User: How can an antibody grip a surface where charged side chains, which are costly to strip of water, lie among nonpolar ones? The target is a heme-binding protein from unclassified Deltaproteobacteria.

Target: MVMKLDDARKIIDAGLAKAKEIGVNISIVVVNEEAHVISLSRMDGAGFLTPDIALGKAGAAAAFKRSSAEIQTAAENRQTFFSGISILAHGRFLAGMGGLPILKDKQILGAVGVSGAKPEQDQEIAQVGINAL

Starting Fv: VH: DVQLQESGPSLVKPSQTLSLTCSVTGDTKKARRVSWIRKFPGNRLEYMGYVTRRGYNGYNPSLKSRISITRDTSKNQYYLDLNSVTTEDTATYYCANGLFDYWGQGTLVTVSA VL: DIVLTQSPATLSVTPGNSVSLSCRASQSVGTLLHWYQQKSHESPRLLIKYASKLESGIPSRFRGRGRGTRFRLSINSVETEDFGMYFCQQTSSMHITFGGGTKLEIK

Backbone model:
């Protein structure tokens, strides 16, 4: 079972709608279980690093099958190790609020990542996106 | 606004499967993801898991061998099945939407011989 | 699991007075901490999301604050309809957990 483009676009459309409602400019990405991009959208005005940061958050969530916020606590305790993982993953691994795994029948299918707003807003946008599936 | 309502048996015997239904009415777009939560005697709340309309799901690790949460999108109904129940599964069961801002009224399920 | 510890377990107050309820997390949850009220024979009602954001329709006498591991819910000038159970909830982990609750009762 694989993450399909149509489902990825539902996540992204719902997340973009939430970002507009909040009044923030973000990037949002959906990746498959190997953290390869399925679809990415960058709002006009989102910062130039936001696509890369969103990808990193999605990659962390996909790799660990946990929210990237949950990984942040472990990363703060093992900073050198997690920085190394980000390098080895070619930047597709970054801890921090805004990344959520996509699961079905106990299998990881991919993840969503959001960057460009306050951490809590990134997290809320990601959650609204996944809830739209 | 959206309304959620739980239904199902109030009494289940040990070792059987507890099966509940959450019916969603009103603005169903606000409840595309439905979660199940239970409240034990003594007021302890436990998150059980969720399912979305397209069947994406996630379960509480302590329940994942016994729990199944499914849906019928044509009926806007979401289902909880909990296998092999014991008296420790006696609780009030709630369904809620993905943001937890809408909850059903809850249904008490007693597990007793 | 992220354990949420609420204190006190019971809080007795005369209507008109103000109270503060505590929730402590076993590890940082950032601001992914939410507050619910549950009156007798009712379902939980979301009061505050993301530590401090008041949910629509909730009276302004309710206020939340905190970040990381320490959170508080304050109720200014408690009204008779405020008595009941209060729960905190974290959504930082995919394994969502709730606190054990604080019972707010009339003194």
């Amino acid at each position: 079972m694989v993450m399909k483009l149509d489902d990825a676009r539902k996540i992204i459309d719902a997340g973009l709608a939430k970002a507009k409602e909040i009044g923030v400019n973000i990037s949002i990405v959906v990746v498959n279980e190997e953290a390869h991009v399925i679809s990415l959208s960058r709002m006009d005005g989102a910062g130039f690093l936001t696509p890369d940061i969103a990808l990193g958050k999605a990659g962390a969530a996909a790799a660990f099958k946990r929210s990237s916020a949950e990984i942040q606590t472990a990363a703060e305790n093992r900073q050198t190790f997690f920085s190394g993982i980000s390098i080895l993953a070619h930047g597709r691994f970054l801890a921090g609020m805004g990344g959520l795994p996509i699961l079905k029948d106990k299998q990881i299918l991919g993840a969503v990542g959001v960057s460009g707003a306050k951490p809590e807003q990134d997290q809320e946008i990601a959650q609204v996106g996944i809830n739209a599936l | 606004d959206v309304q959620l309502q739980e239904s199902g048996p109030s009494l289940v015997k040990p070792s059987q499967t507890l099966s509940l239904t959450c019916s969603v009415t009103g603005d169903t777009k606000k409840a595309r993801r439905v979660s199940w939560i239970r409240k034990f005697p003594g007021n302890r709340l436990e998150y059980m898991g969720y399912v979305t309309r397209r069947g994406y799901n996630g379960y509480n690790p302590s329940l994942k061998s016994r729990i199944s949460i499914t849906r019928d999108t044509s009926k806007n109904q979401y289902y909880l099945d909990l296998n092999s129940v014991t008296t420790e599964d006696t609780a009030t069961y709630y369904c809620a939407n993905g943001l937890f801002d809408y909850w059903g009224q809850g249904t008490l399920v007693t597990v007793s011989a | 699991d992220i354990v949420l510890t609420q204190s006190p377990a019971t809080l007795s107050v005369t209507p008109g007075n103000s109270v503060s309820l505590s929730c402590r997390a076993s590890q940082s949850v950032g601001t992914l901490l939410h507050w619910y009220q549950q009156k007798s024979h009712e379902s939980p009602r979301l009061l505050i999301k993301y530590a401090s954001k008041l949910e629509s329709g909730i009276p302004s006498r309710f206020r939340g604050r905190g970040r990381g591991t320490r959170f508080r819910l304050s109720i200014n000038s408690v009204e008779t309809e405020d008595f009941g159970m209060y729960f905190c909830q974290q959504t930082s982990s995919m394994h969502i957990t709730f606190g054990g609750g604080t019972k707010l009762e009339i003194k």

Advisor: It has to cover nonpolar surface while leaving polar groups with partners. All structures and binding effects here are computed predictions, not measurements. H: and L: mark the antibody's heavy and light chains, target residues have no prefix, and numbering runs sequentially along each chain.

User: Is the H:R33V variant expected to keep, gain or lose binding?

Advisor: Likely to lose a great deal. Valine in this CDR-H1 position still rests against N131, as arginine does, but neighboring H:R32 leaves A132. Branching so near the backbone may disturb the loop.

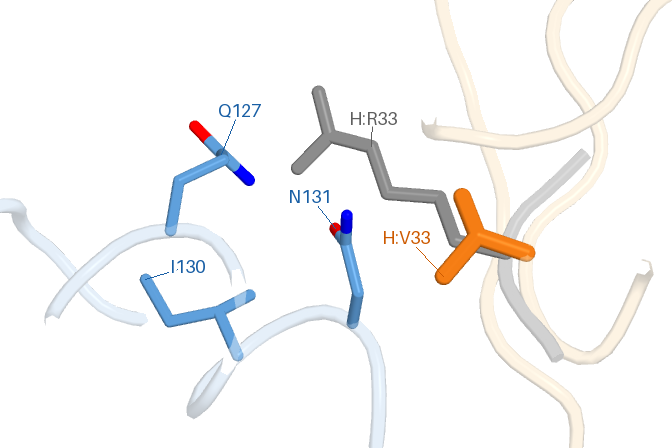
H:R33V beside Q127, I130 and N131, with the old side chain gray, the new one orange and target residues blue. These views use one predicted model apiece and draw its polar contacts as dashes; the description keeps to bonds found in a majority of the models.

User: Is the interaction likely to be reinforced by H:R54H?

Advisor: No, likely much undermined. In CDR-H2, arginine forms salt bridges with D6 and D7 and lies against K10 and L133. The shorter, mostly neutral histidine only grazes the site, and the antibody shifts.

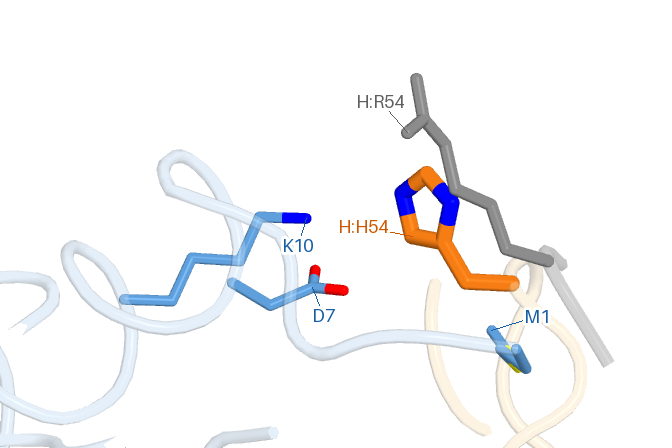
H:R54H near M1, D7 and K10, with the old binder laid onto the new pose.

User: Would H:N57S with L:S92L be a gain or a loss?

Advisor: A predicted loss. Serine keeps the backbone pairing with L103 but drops asparagine's hydrogen bonds to D105. Leucine keeps the backbone bond to S67 and adds contact with A69 and E70, perhaps too little to compensate.

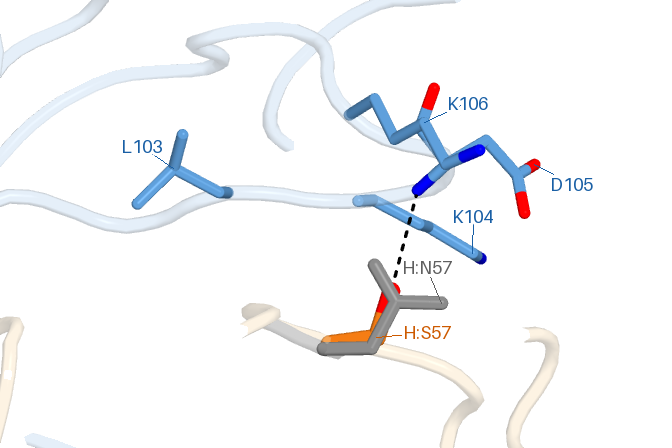
H:N57S beside L103, K104, D105 and K106.

User: Should H:Y56Q keep, gain or lose binding?

Advisor: Likely to lose it heavily. Tyrosine hydrogen-bonds to D7 while nestling against I102, L109 and L133; with glutamine, the antibody cannot be placed reliably. An amide probably cannot replace the ring on that nonpolar patch.

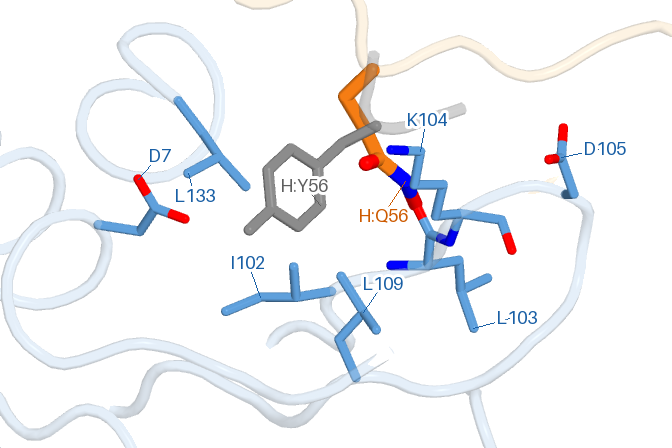
H:Y56Q among D7, I102, L109 and L133.

User: Are H:R32K and H:G98L together likely to reinforce the interaction?

Advisor: No, likely to undermine it severely. The arginine leans on A132 and the glycine brushes N131, whereas the variant has no dependable pose. Crowding in CDR-H3 is possible, but either replacement could be responsible.

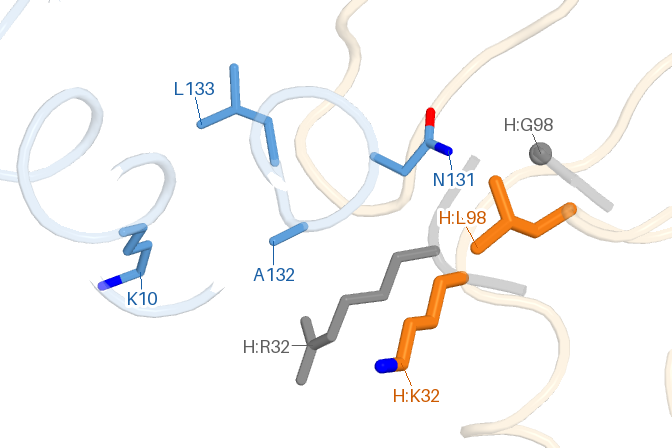
H:R32K and H:G98L near K10, N131, A132 and L133.

User: Would H:R54Y with L:T91K be a gain or a loss?

Advisor: A large computed loss, with no trustworthy placement. Tyrosine cannot form the salt bridges to D6 and D7, and lysine adds charge where threonine has no stable target contact. The starting design remains the current lead.

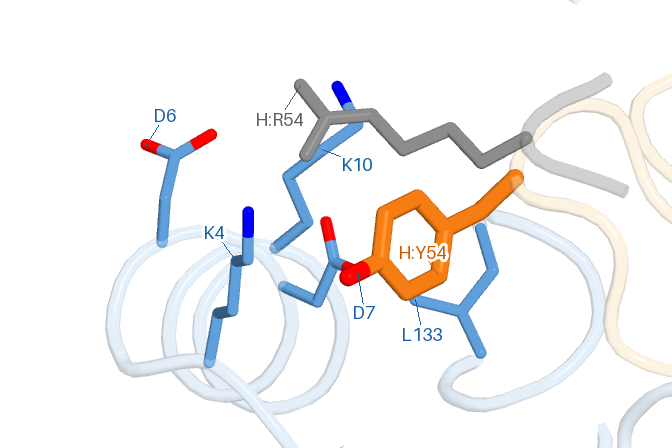
H:R54Y near D6, D7 and K10, laid onto the earlier design's pose.

User: Is L:M94I expected to keep, gain or lose binding?

Advisor: Likely to gain, and this variant becomes the current lead. Both side chains sit against P101 from CDR-L3, so the contacts do not explain the difference. Isoleucine may give up less flexibility on binding.

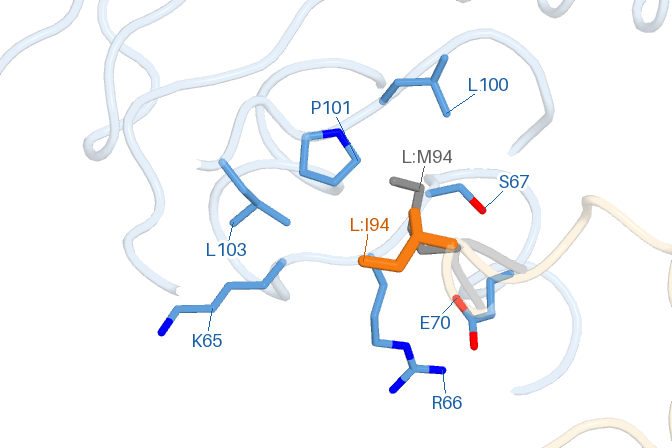
L:M94I beside L100, P101 and L103.

User: Is the interaction likely to be reinforced by H:R32M, H:T52N and L:G30A?

Advisor: No, likely undermined. Methionine removes a positive charge near K10 and touches A132 and L133, but loses the hydrogen bond to A132. Asparagine keeps threonine's bond to L133 without its packing, and H:R53 loses its backbone pairing there. Alanine finds no lasting partner.

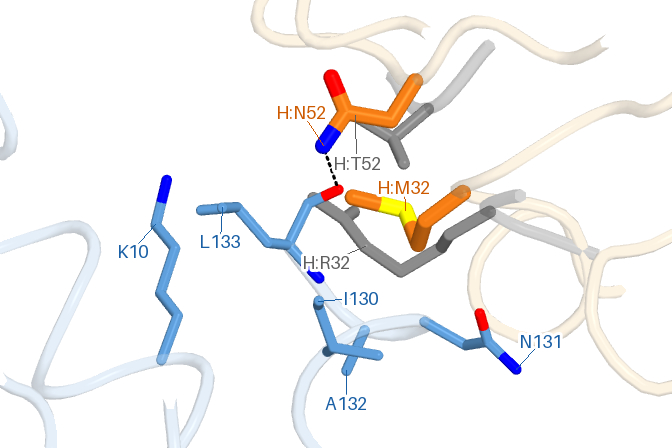
H:R32M and H:T52N near K10, A132 and L133.

User: Would H:L99F be a gain or a loss?

Advisor: Neither one, by prediction, so the current lead stands. The larger ring extends CDR-H3's contact from V128 to N131. Elsewhere, L:R67 gains a salt bridge to E120 while L:K49 loses one to E124, changes that may cancel.

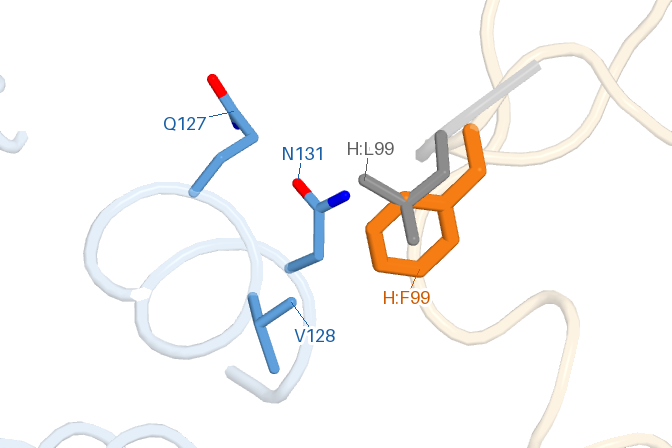
H:L99F beside Q127, V128 and N131.

User: Should H:R54F with L:S92N keep, gain or lose binding?

Advisor: Likely to lose binding. Phenylalanine still meets K10 and L133 but forfeits the salt bridges, and H:N57 loses bonds to L103 and D105. L:N92 retains the S67 bond and adds contact with E70, apparently without making up the difference.

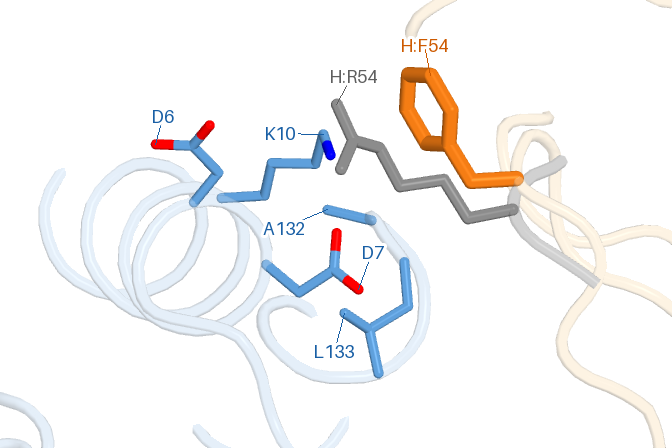
H:R54F near D6, D7, K10 and L133.

User: Are H:R32S, H:L99I and L:Y50V likely to reinforce the interaction?

Advisor: No, likely to undermine it greatly. Serine bonds to the backbone of N131 instead of A132, isoleucine gives up V128, and valine loses tyrosine's contacts with E120 and E124. Thinner coverage of this helix is a plausible cause.

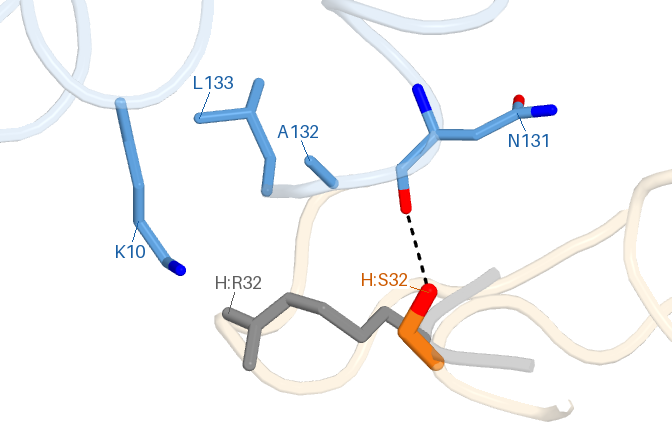
H:R32S near K10, N131 and A132.

User: Would H:R33I with L:K53D be a gain or a loss?

Advisor: A large predicted loss. The antibody docks differently, with isoleucine at A17, K18 and E21 rather than N131. Isoleucine branches like valine, and aspartate replaces a lysine near acidic E124, so either could disfavor the earlier pose.

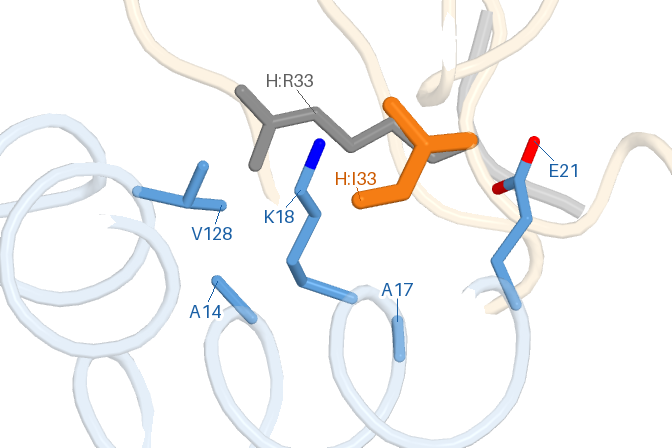
H:R33I near A17, K18 and E21, with the old binder laid onto the new pose.

User: Is the H:R54N, H:L99F and L:G30L variant expected to keep, gain or lose binding?

Advisor: Likely to gain, and all three replacements join the current lead. Asparagine trades the salt bridges for a hydrogen bond to D7 and backbone pairing with L133. Phenylalanine spans E124, Q127 and V128. In CDR-L1, leucine covers A69, Q72 and M97, where glycine merely skims M97. Since H:L99F alone changes little, the others probably contribute, though their shares are unknown.

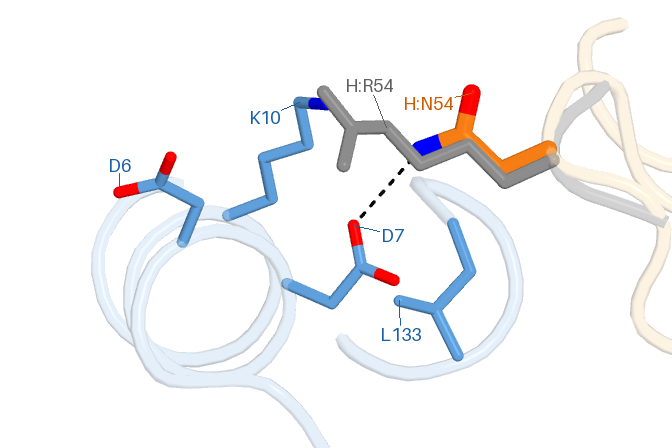
H:R54N beside D6, D7, K10 and L133.

User: Is the interaction likely to be reinforced by H:G98K?

Advisor: No, likely badly undermined. Glycine hardly reaches N131, yet lysine leaves no reliable pose. As with the leucine variant, the loop may need glycine's small size or backbone freedom.

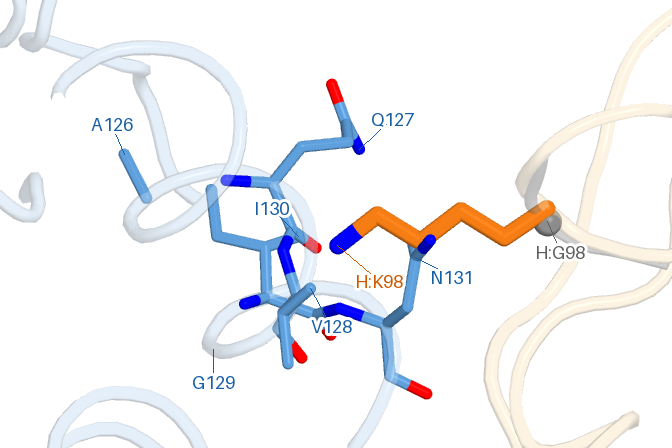
H:G98K near Q127, V128 and N131, laid onto the earlier design's pose.

User: Would H:N54K with L:S28Y be a gain or a loss?

Advisor: A large modelled loss. Lysine makes a salt bridge to D7 but also lies against positive K10. Tyrosine touches T73 without the backbone hydrogen bond that serine makes, and H:R32 leaves A132. Restoring a charge pair need not improve the whole.

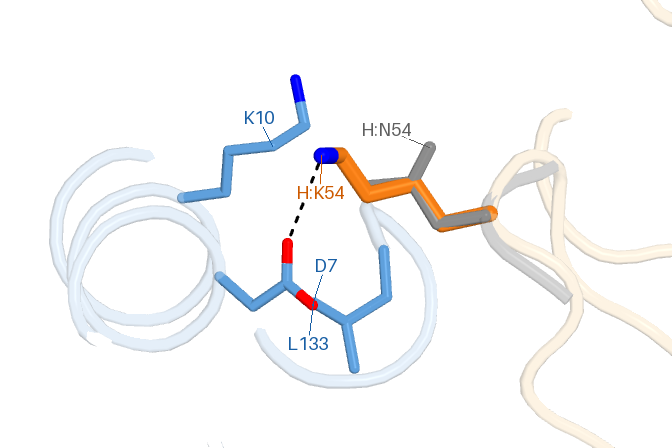
H:N54K beside D7, K10 and L133.

User: Should H:F99Y, L:L30K and L:K53T together keep, gain or lose binding?

Advisor: Likely to lose binding. Tyrosine keeps V128 but exchanges E124 and Q127 for N131, lysine loses leucine's contact with A69, and threonine drops a faint touch on E124. The more polar residues at H:99 and L:30 may fit less snugly.

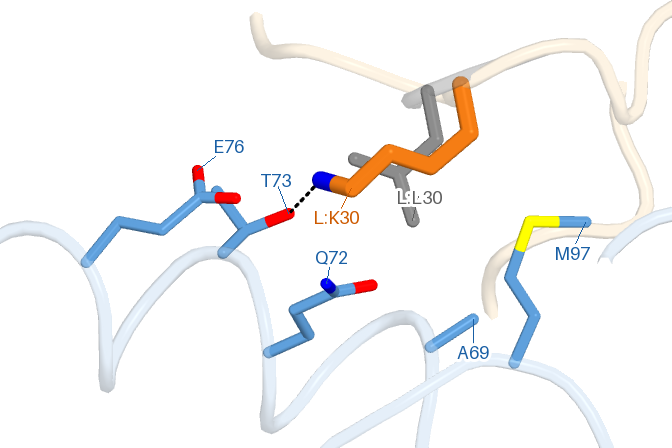
L:L30K near A69, Q72 and M97.

User: Are H:R33L and H:G58N likely to reinforce the interaction?

Advisor: Yes, it is likely reinforced, and both are carried forward. Leucine preserves the N131 contact, while asparagine reaches L103 from a position with no steady partner before. Leucine branches farther from the backbone than valine or isoleucine, which may suit the loop, but neither replacement is tested alone.

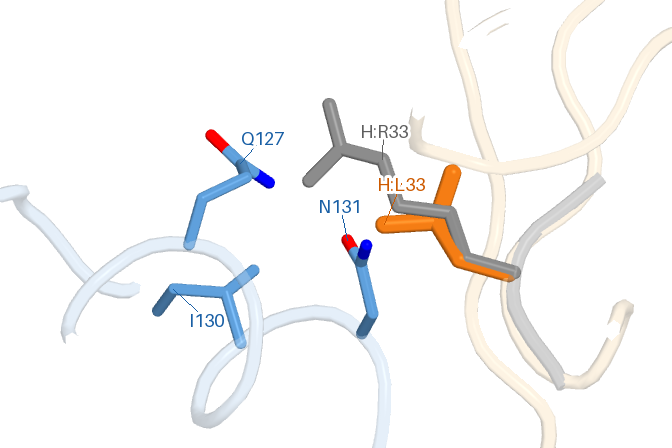
H:R33L beside Q127, I130 and N131.

User: Which design comes out best overall?

Advisor: The one carrying H:R33L, H:R54N, H:G58N, H:L99F, L:G30L and L:M94I. Its interface is confidently modelled, and its predicted binding is far better than at the start.

Final Fv: VH: DVQLQESGPSLVKPSQTLSLTCSVTGDTKKARLVSWIRKFPGNRLEYMGYVTRNGYNNYNPSLKSRISITRDTSKNQYYLDLNSVTTEDTATYYCANGFFDYWGQGTLVTVSA VL: DIVLTQSPATLSVTPGNSVSLSCRASQSVLTLLHWYQQKSHESPRLLIKYASKLESGIPSRFRGRGRGTRFRLSINSVETEDFGMYFCQQTSSIHITFGGGTKLEIK

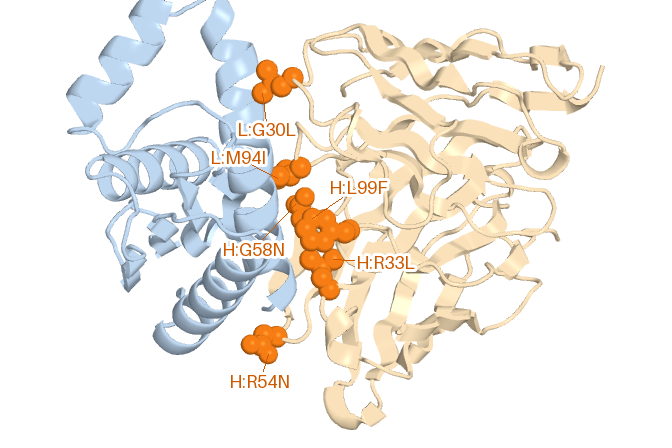
The whole final complex, with the target pale blue, the binder pale orange and side chains that differ from the start as orange spheres.

User: What does this target want from a binder?

Advisor: The predictions favor a CDR-H2 anchor: aromatic H:Y56 over I102, L109 and L133 with a hydrogen bond to D7, and amides at H:54 and H:57 bonding to D7 and D105. Backbone pairing with L103 and L133 supports it.

Around that anchor, they favor nonpolar coverage: isoleucine at L:94 on P101, leucine at L:30 across A69, Q72 and M97, and leucine or phenylalanine at H:99 on V128, with L:Y50 along E120 and E124. Only L:M94I shows a predicted gain in isolation.

They disfavor lysine in place of H:G98, glutamine at H:56, histidine at H:54 and valine at H:33. Combined variants also caution, less firmly, against other bulk at H:98, aromatic rings at H:54, isoleucine at H:33 and replacing H:R32.